Designing a minibinder against a host attachment protein from Pseudomonadota

Target sequence: MLSSKTLILITDSKVAKFYSSKGSHVQDLLKSIAAEKWWKMLIQKGRDNFFHKMGVSSHFFDPHHEAKENERRSFSLEIKYTLKNVLKSYPADCIVIFSEPKMLGELRKNLASEFKALIHKEINKDLTHCTLQEISGYLRNV

Starting binder: SEVMIKVMVHLLLEKLRKLEKLPKEERQPVLEEARPIVEKVVAAADEEDGRELQDLYEKVVNAN

Folding the sequences together gives this model.
């Protein structure tokens, strides 16, 4: 069922973890990322902030103007581009995704066209705090 | 980082496409404010992404 070269993507809205797996046996954590507050470089608290002082264009570059609804989408883009990089060094032919429900919806939108053929299963479970052994246990039941 | 530049390019392209749909009077102040950020991201991005972002920015600046 699962390939000898499987990538396990485990995410919620704050964290994403990329594991190598041989079949249902999870081997290594390849990469872990946390949602970046990437607007920090453009919006600095307690300083003369270009966007804050002007007020007019804060919603163009202010993640809070649009991004409360879009924080998951921004993080799903981080995951997408990280996945492309991970697959360069670990060219898995099978991807299994475990994600909390709302994050999974955003991942599906951003990953569908490029990775559809590789994605074997998408499971609505937040396993971000699980051990390798626990994740392997869930994989045996996919 | 490379991933964050890719995310910035993607998000800037999306916002520029939304701005293009606004009346010129509404979008031009926002585009003027965006210019230095677009320039910084274009400089940091790879050639393909930078060209795409710069081309769309100029298109939206010049749209009716």
């Amino acid at each position: 069922m699962l390939s000898s070269k499987t990538l396990i993507l485990i995410t919620d809205s704050k964290v994403a973890k990329f594991y190598s797996s041989k079949g249902s046996h999870v081997q290594d954590l390849l990469k872990s990322i946390a949602a970046e507050k990437w607007w920090k470089m453009l919006i600095q608290k307690g300083r003369d902030n270009f966007f804050h002082k002007m007020g007019v264009s804060s919603h163009f570059f202010d993640p809070h103007h649009e991004a409360k609804e879009n924080e998951r989408r921004s993080f799903s883009l981080e995951i997408k581009y990280t996945l492309k990089n991970v697959l360069k060094s670990y060219p898995a032919d099978c991807i299994v995704i475990f994600s909390e429900p709302k994050m999974l919806g955003e991942l599906r939108k951003n990953l569908a066209s490029e990775f559809k053929a590789l994605i074997h299963k998408e499971i609505n479970k937040d396993l971000t705090h699980c051990t390798l052994q626990e994740i392997s246990g869930y994989l045996r039941n996919v | 980082s490379e991933v964050m530049i890719k995310v910035m390019v993607h998000l800037l392209l999306e916002k520029l496409r939304k701005l293009e749909k606004l009346p010129k009077e509404e979008r031009q102040p926002v585009l003027e404010e965006a210019r230095p950020i677009v320039e910084k991201v274009v400089a940091a991005a790879d050639e393909e992404d930078g060209r795409e972002l710069q081309d769309l920015y100029e298109k939206v600046v010049n749209a009716n």

Every structure and outcome here is a computer prediction, unconfirmed by experiment.

Q: Round 1 makes E2M/A34V, one edit in each of the binder's first two helices. What happens?

A: The predicted effect is negative, and the starting design remains the running best. Binder E2 only grazes the target's N85, while A34 rests against its F60. The variant cannot be placed reliably; valine's extra bulk may fit poorly beside that ring.

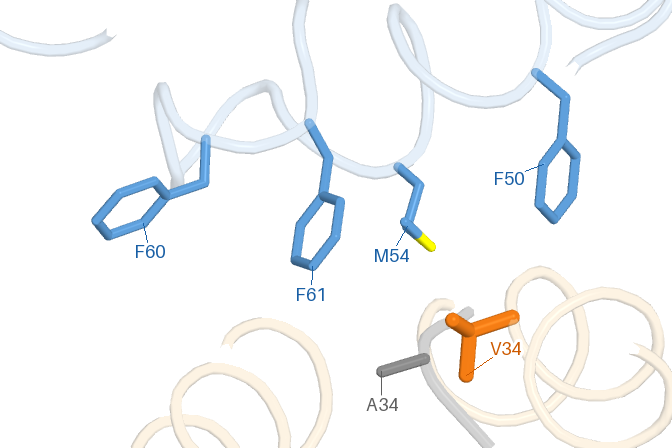
A34V near target F50, M54, F60 and F61, with the old side chain gray, the new one orange and target residues blue. Each close-up shows one of several predicted models, with close polar atoms joined by dashes; a bond that most other predictions lack is treated as absent in the text.

Q: How does H10L/E33L fare in round 2?

A: It is expected to reduce affinity sharply and is dropped. Binder H10 lies against the target's L77, and E33 brushes its S57. Leucine might seem a natural partner for L77, but no dependable binding arrangement emerges to explain the loss.

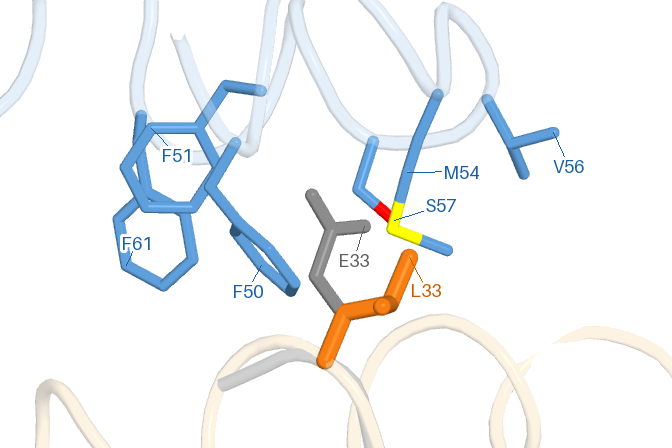
E33L, overlaid on the earlier pose, near target F50, S57 and F61.

Q: What comes of V7A/E33Q in round 3?

A: The variant is expected to be a much weaker binder and is set aside. It shrinks the valine touching the target's L77 and E78 and removes a charge from helix 2. Its placement is uncertain, so neither edit can be singled out.

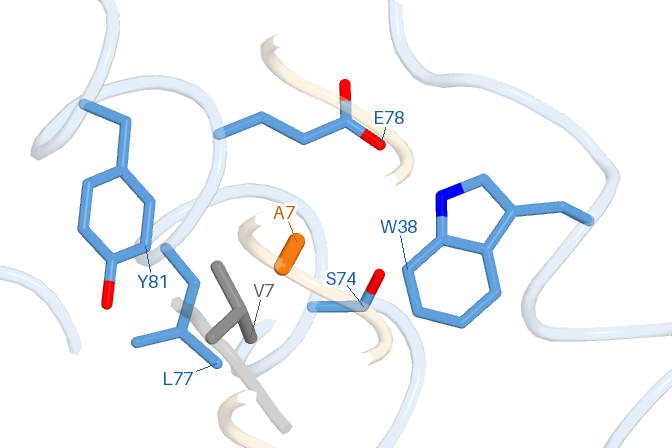
V7A near target L77, E78 and Y81.

Q: Round 4 reverses two charges early in helix 1 with E2R/K6E. What follows?

A: This is predicted to destabilize the complex severely, so the starting design stays. Binder K6 leans on the target's Y81, and a shorter, acidic side chain may cover that ring less well. The variant yields no trustworthy pose to check this against.

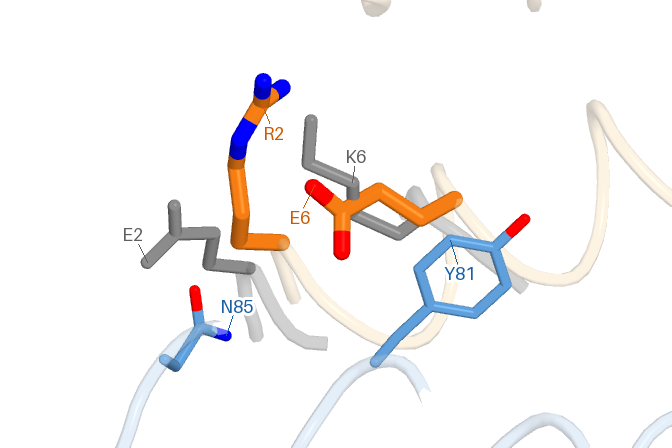
E2R/K6E near target Y81 and N85.

Q: What does M4R/V7A/H10E/K40R do in round 5?

A: It is expected to enhance affinity and becomes the running best. In a shifted pose, binder R4 keeps methionine's contacts and adds salt bridges to the target's E36 and E78. Binder E10 still meets the target's L77, but also pairs with K80 and hydrogen-bonds to Y81. On helix 2, R40 gains a hydrogen bond to the target's L42 backbone, though it nears the like-charged K45. Binder A7 retains valine's partners. Charge matching plausibly drives the gain, but the edits share the credit.

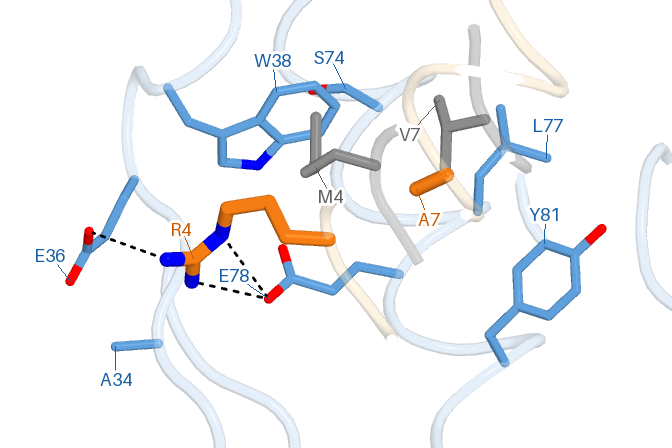
M4R/V7A near target E36, W38, L77 and E78.

Q: Round 6 tries L11F/L12I, neighbors in helix 1. What is the result?

A: The predicted effect is strongly positive, and both edits join the running best. Binder L11 touches the target's W39, R73 and L77; F11 keeps these and adds W38, I43, N70 and S74. The broad ring probably fills this partly aromatic pocket better. As the pose shifts, binder position 12 moves from the target's F60 to L42, while binder L19 and V30 leave F60 for the target's M54 and F50, respectively.

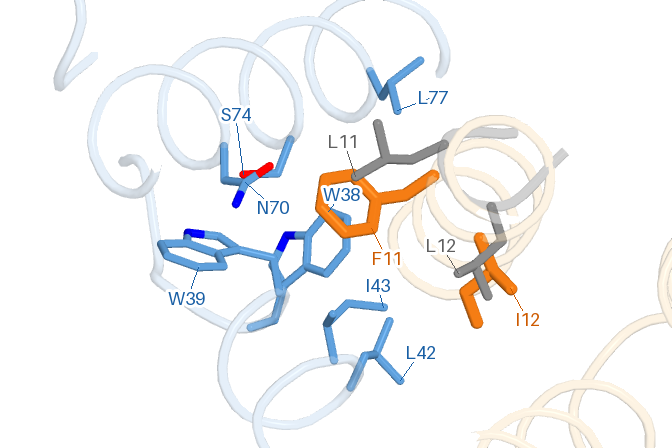
L11F/L12I near target W38, W39, L42, I43 and L77.

Q: How do the larger rings of V3W/I37Y fare in round 7?

A: They are expected to reduce affinity and are not kept. Binder W3 extends valine's contact with the target's Y81 to T82 and N85, while position 37 trades the target's L42 for F61. The binder shifts, and its A7, I12 and L19 lose contacts, suggesting that the bulk disturbs the fit elsewhere.

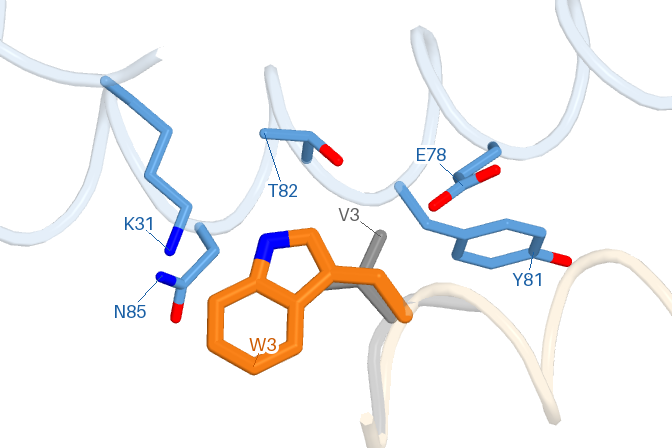
V3W near target Y81, T82 and N85, with the old binder overlaid on the new pose.

Q: What about A7S/L19M, both in helix 1, in round 8?

A: The predicted effect is negative, leaving the running best unchanged. Binder S7 keeps alanine's contacts and hydrogen-bonds to the target's E78 backbone, while M19 reaches the target's G55 as well as M54. These added contacts do not explain the decline.

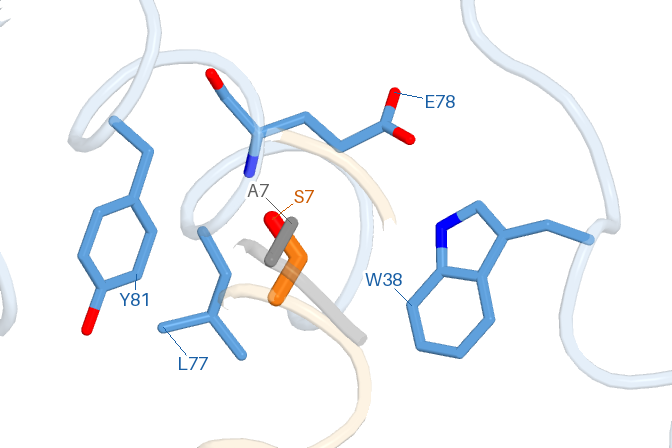
A7S near target W38, L77 and E78.

Q: Round 9 edits helix 2 with A34V/I37Y. What happens?

A: The variant is expected to be a weaker binder and is discarded. Binder A34 and I37 rest on the target's F50 and L42, respectively, but neither replacement holds a steady contact. Binder F11 also loses the target's W39. The larger side chains may not fit this face.

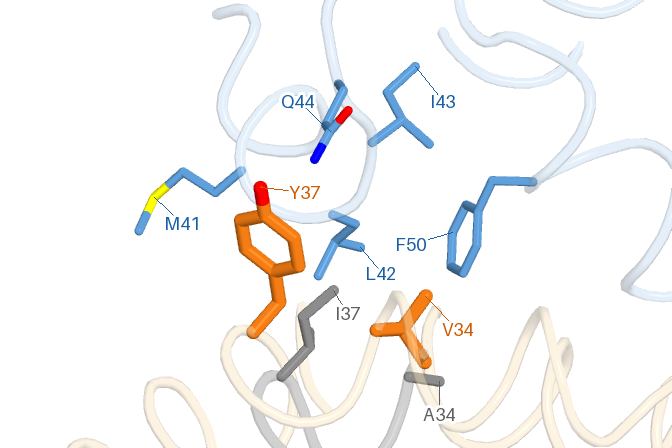
A34V/I37Y near target L42, I43 and F50.

Q: What does L19Y/V30H, one edit per helix, bring in round 10?

A: It is predicted to destabilize the complex, so the running best stands. Binder Y19 leaves the target's M54 to hydrogen-bond with the backbone of H59 and F60, and binder H30 leaves the target's F50 for H59. The shifted binder also gives up contacts with the target's W38 and L42, which may outweigh the new bonds.

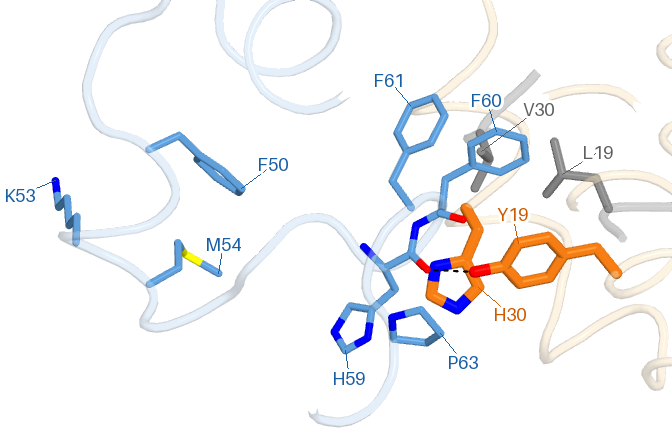
L19Y/V30H near target F50, M54, H59 and F60.

Q: Round 11 makes F11Y/L16E in helix 1. How does it fare?

A: A large drop in affinity is expected, and the edits are dropped. Binder L16 has no steady target partner, whereas F11 is surrounded by them. Tyrosine's hydroxyl may be hard to bury there, though E16 could also disturb the binder itself. The variant has no reliable placement.

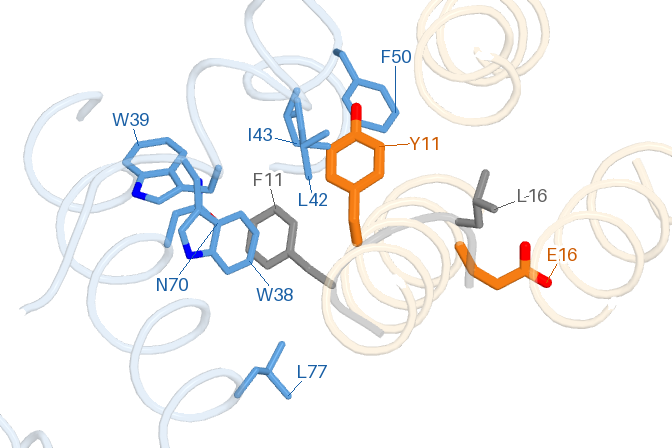
F11Y/L16E, overlaid on the earlier pose, near target W38, W39 and L77.

Q: What follows from R4V/A7Y/F11I/I37M in round 12?

A: The predicted effect is strongly negative, and nothing carries forward. The edits remove the arginine bridging the target's E36 and E78, put a large ring at the binder's small position 7, take one from position 11 and replace an isoleucine touching the target's L42. Any could contribute, and no convincing pose remains.

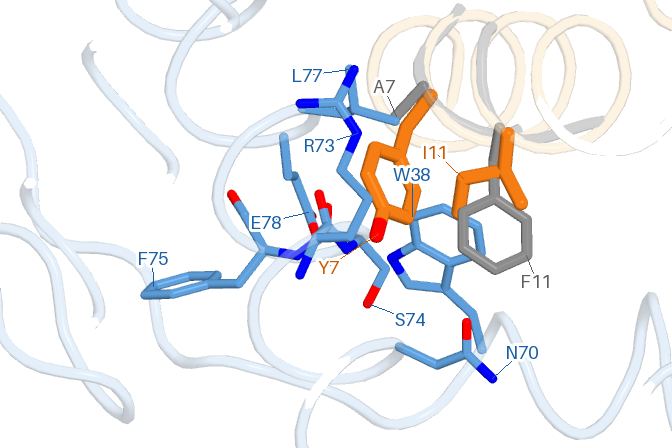
A7Y/F11I, overlaid on the earlier pose, near target W38, S74, L77 and E78.

Q: Round 13 applies M8R/I12L to helix 1. What is the outcome?

A: The pair is predicted to stabilize the complex and enters the running best. Binder M8 touches the target's W38 and L42; R8 keeps W38 and adds a salt bridge to E36. Arginine seems suited to lying along a ring while reaching an acid. Binder position 12, leucine again, switches from the target's L42 to W38 and may also help.

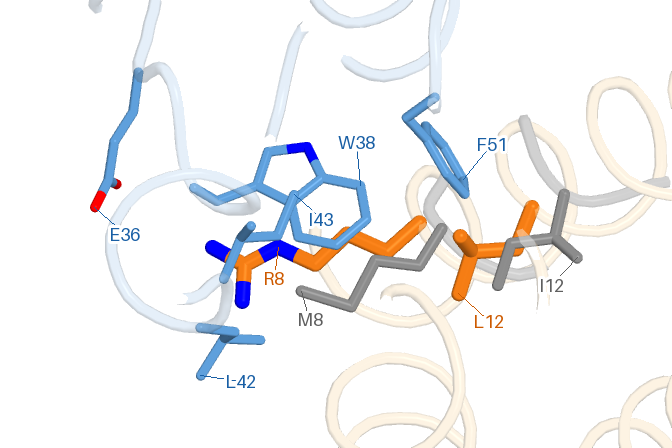
M8R/I12L near target E36, W38 and L42.

Q: What do the like-for-like edits R8K/K18R do in round 14?

A: They are expected to reduce affinity and are not adopted. Binder K8 preserves both arginine contacts, but R18 loses lysine's contact with the target's M54. That loss may be the cost, or lysine at position 8 may make the same contacts less well.

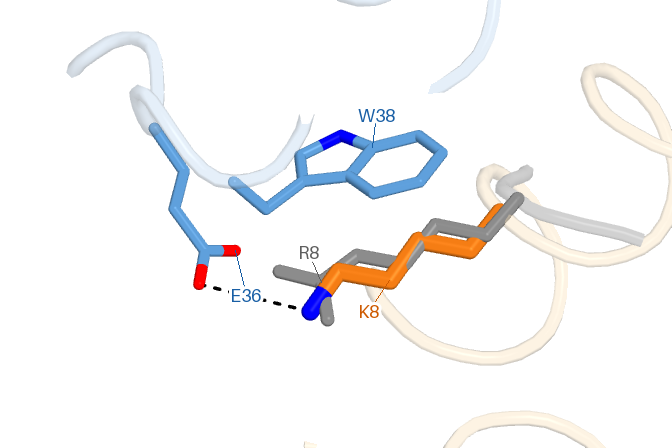
R8K near target E36 and W38.

Q: How does E10K/E14H/L22I/E33D fare in round 15?

A: It is expected to be a far weaker binder, and the running best holds. Binder positions 10 and 14 lose their salt bridges to the target's K80 and R73, and K10 finds no steady partner. In the altered pose, the binder's loop residue I22 meets the target's Y81, and binder D33 leaves the target's F50 to pair with R73. Losing the helix 1 acids probably unseats the binder.

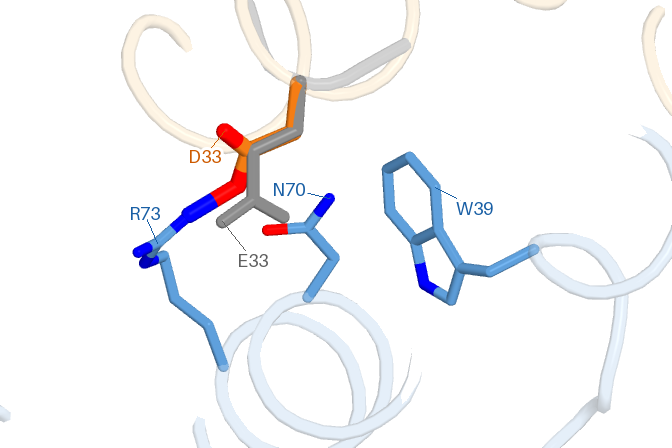
E33D near target W39, N70 and R73, with the old binder overlaid on the new pose.

Q: Round 16 tries R8Q/K15E in helix 1. What happens?

A: The predicted effect is negative, so both edits are left behind. Binder Q8 still touches the target's W38 but loses the E36 salt bridge. Binder E15 exchanges a hydrogen bond with the target's N70 for a salt bridge to R73, which apparently does not compensate.

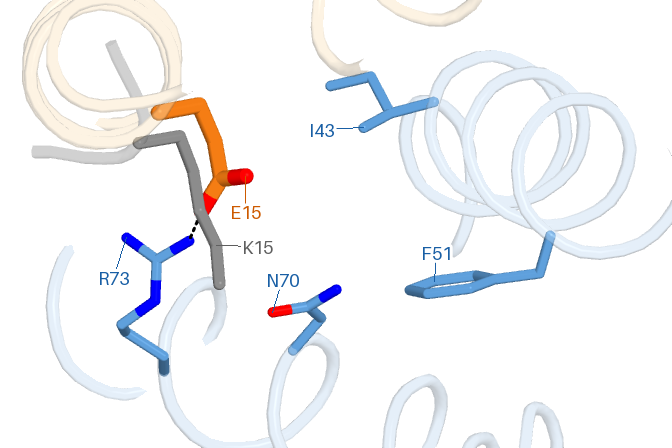
K15E near target N70 and R73.

Q: What comes of restoring two starting residues with A7V/F11L in round 17?

A: This is predicted to destabilize the complex greatly and is not kept. Binder V7 adds a contact with the target's S74, but L11 keeps only S74 and L77, losing W38, F51, N70 and R73. The pose shifts, and binder R8 parts from the target's E36. With round 6, this suggests that the phenylalanine ring anchors the interface.

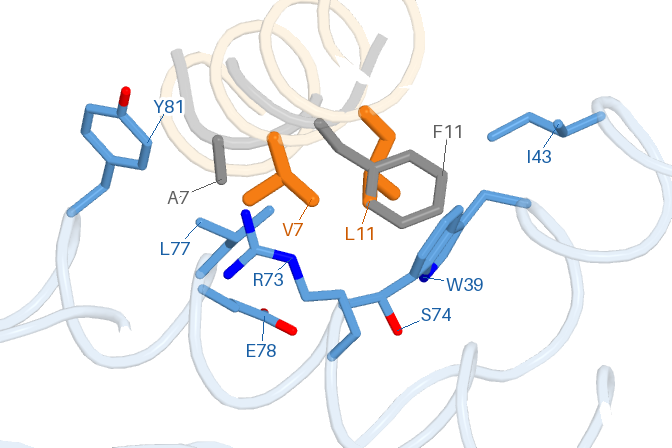
A7V/F11L near target R73, S74, L77 and E78.

The overall best comes from round 13. It carries M4R/V7A/M8R/H10E/L11F/K40R and is expected to be a much stronger binder than the start.

Final binder: SEVRIKARVEFLLEKLRKLEKLPKEERQPVLEEARPIVERVVAAADEEDGRELQDLYEKVVNAN

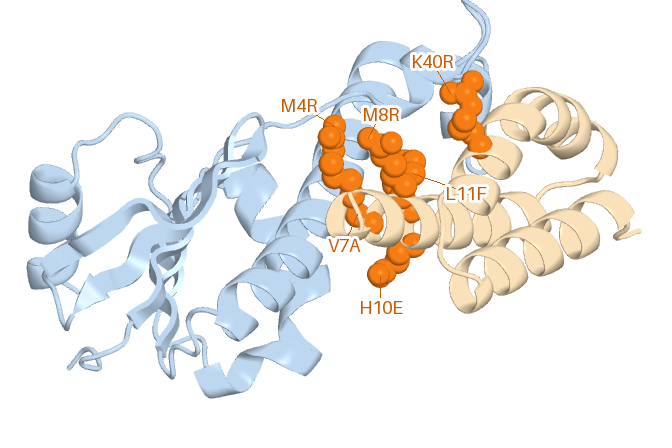
The whole final complex, with the target pale blue, the binder pale orange and side chains that differ from the start as orange spheres.

The predictions favor a binder whose first helix carries most of the interface, with phenylalanine at position 11 among the target's W38, F51 and L77 and a small alanine at 7. Around these, they favor matched charges: arginines at binder positions 4 and 8 for the target's E36 and E78, and glutamates at 10 and 14 for its K80 and R73. Moderate aliphatic side chains at binder positions 3, 12, 30 and 37 cover the target's nearby nonpolar surface.

The predictions disfavor replacing binder F11, removing those charges, or adding bulk at binder positions 3, 7, 34 and 37, even where new contacts appear. Since every round combines edits, each single-position preference remains an inference.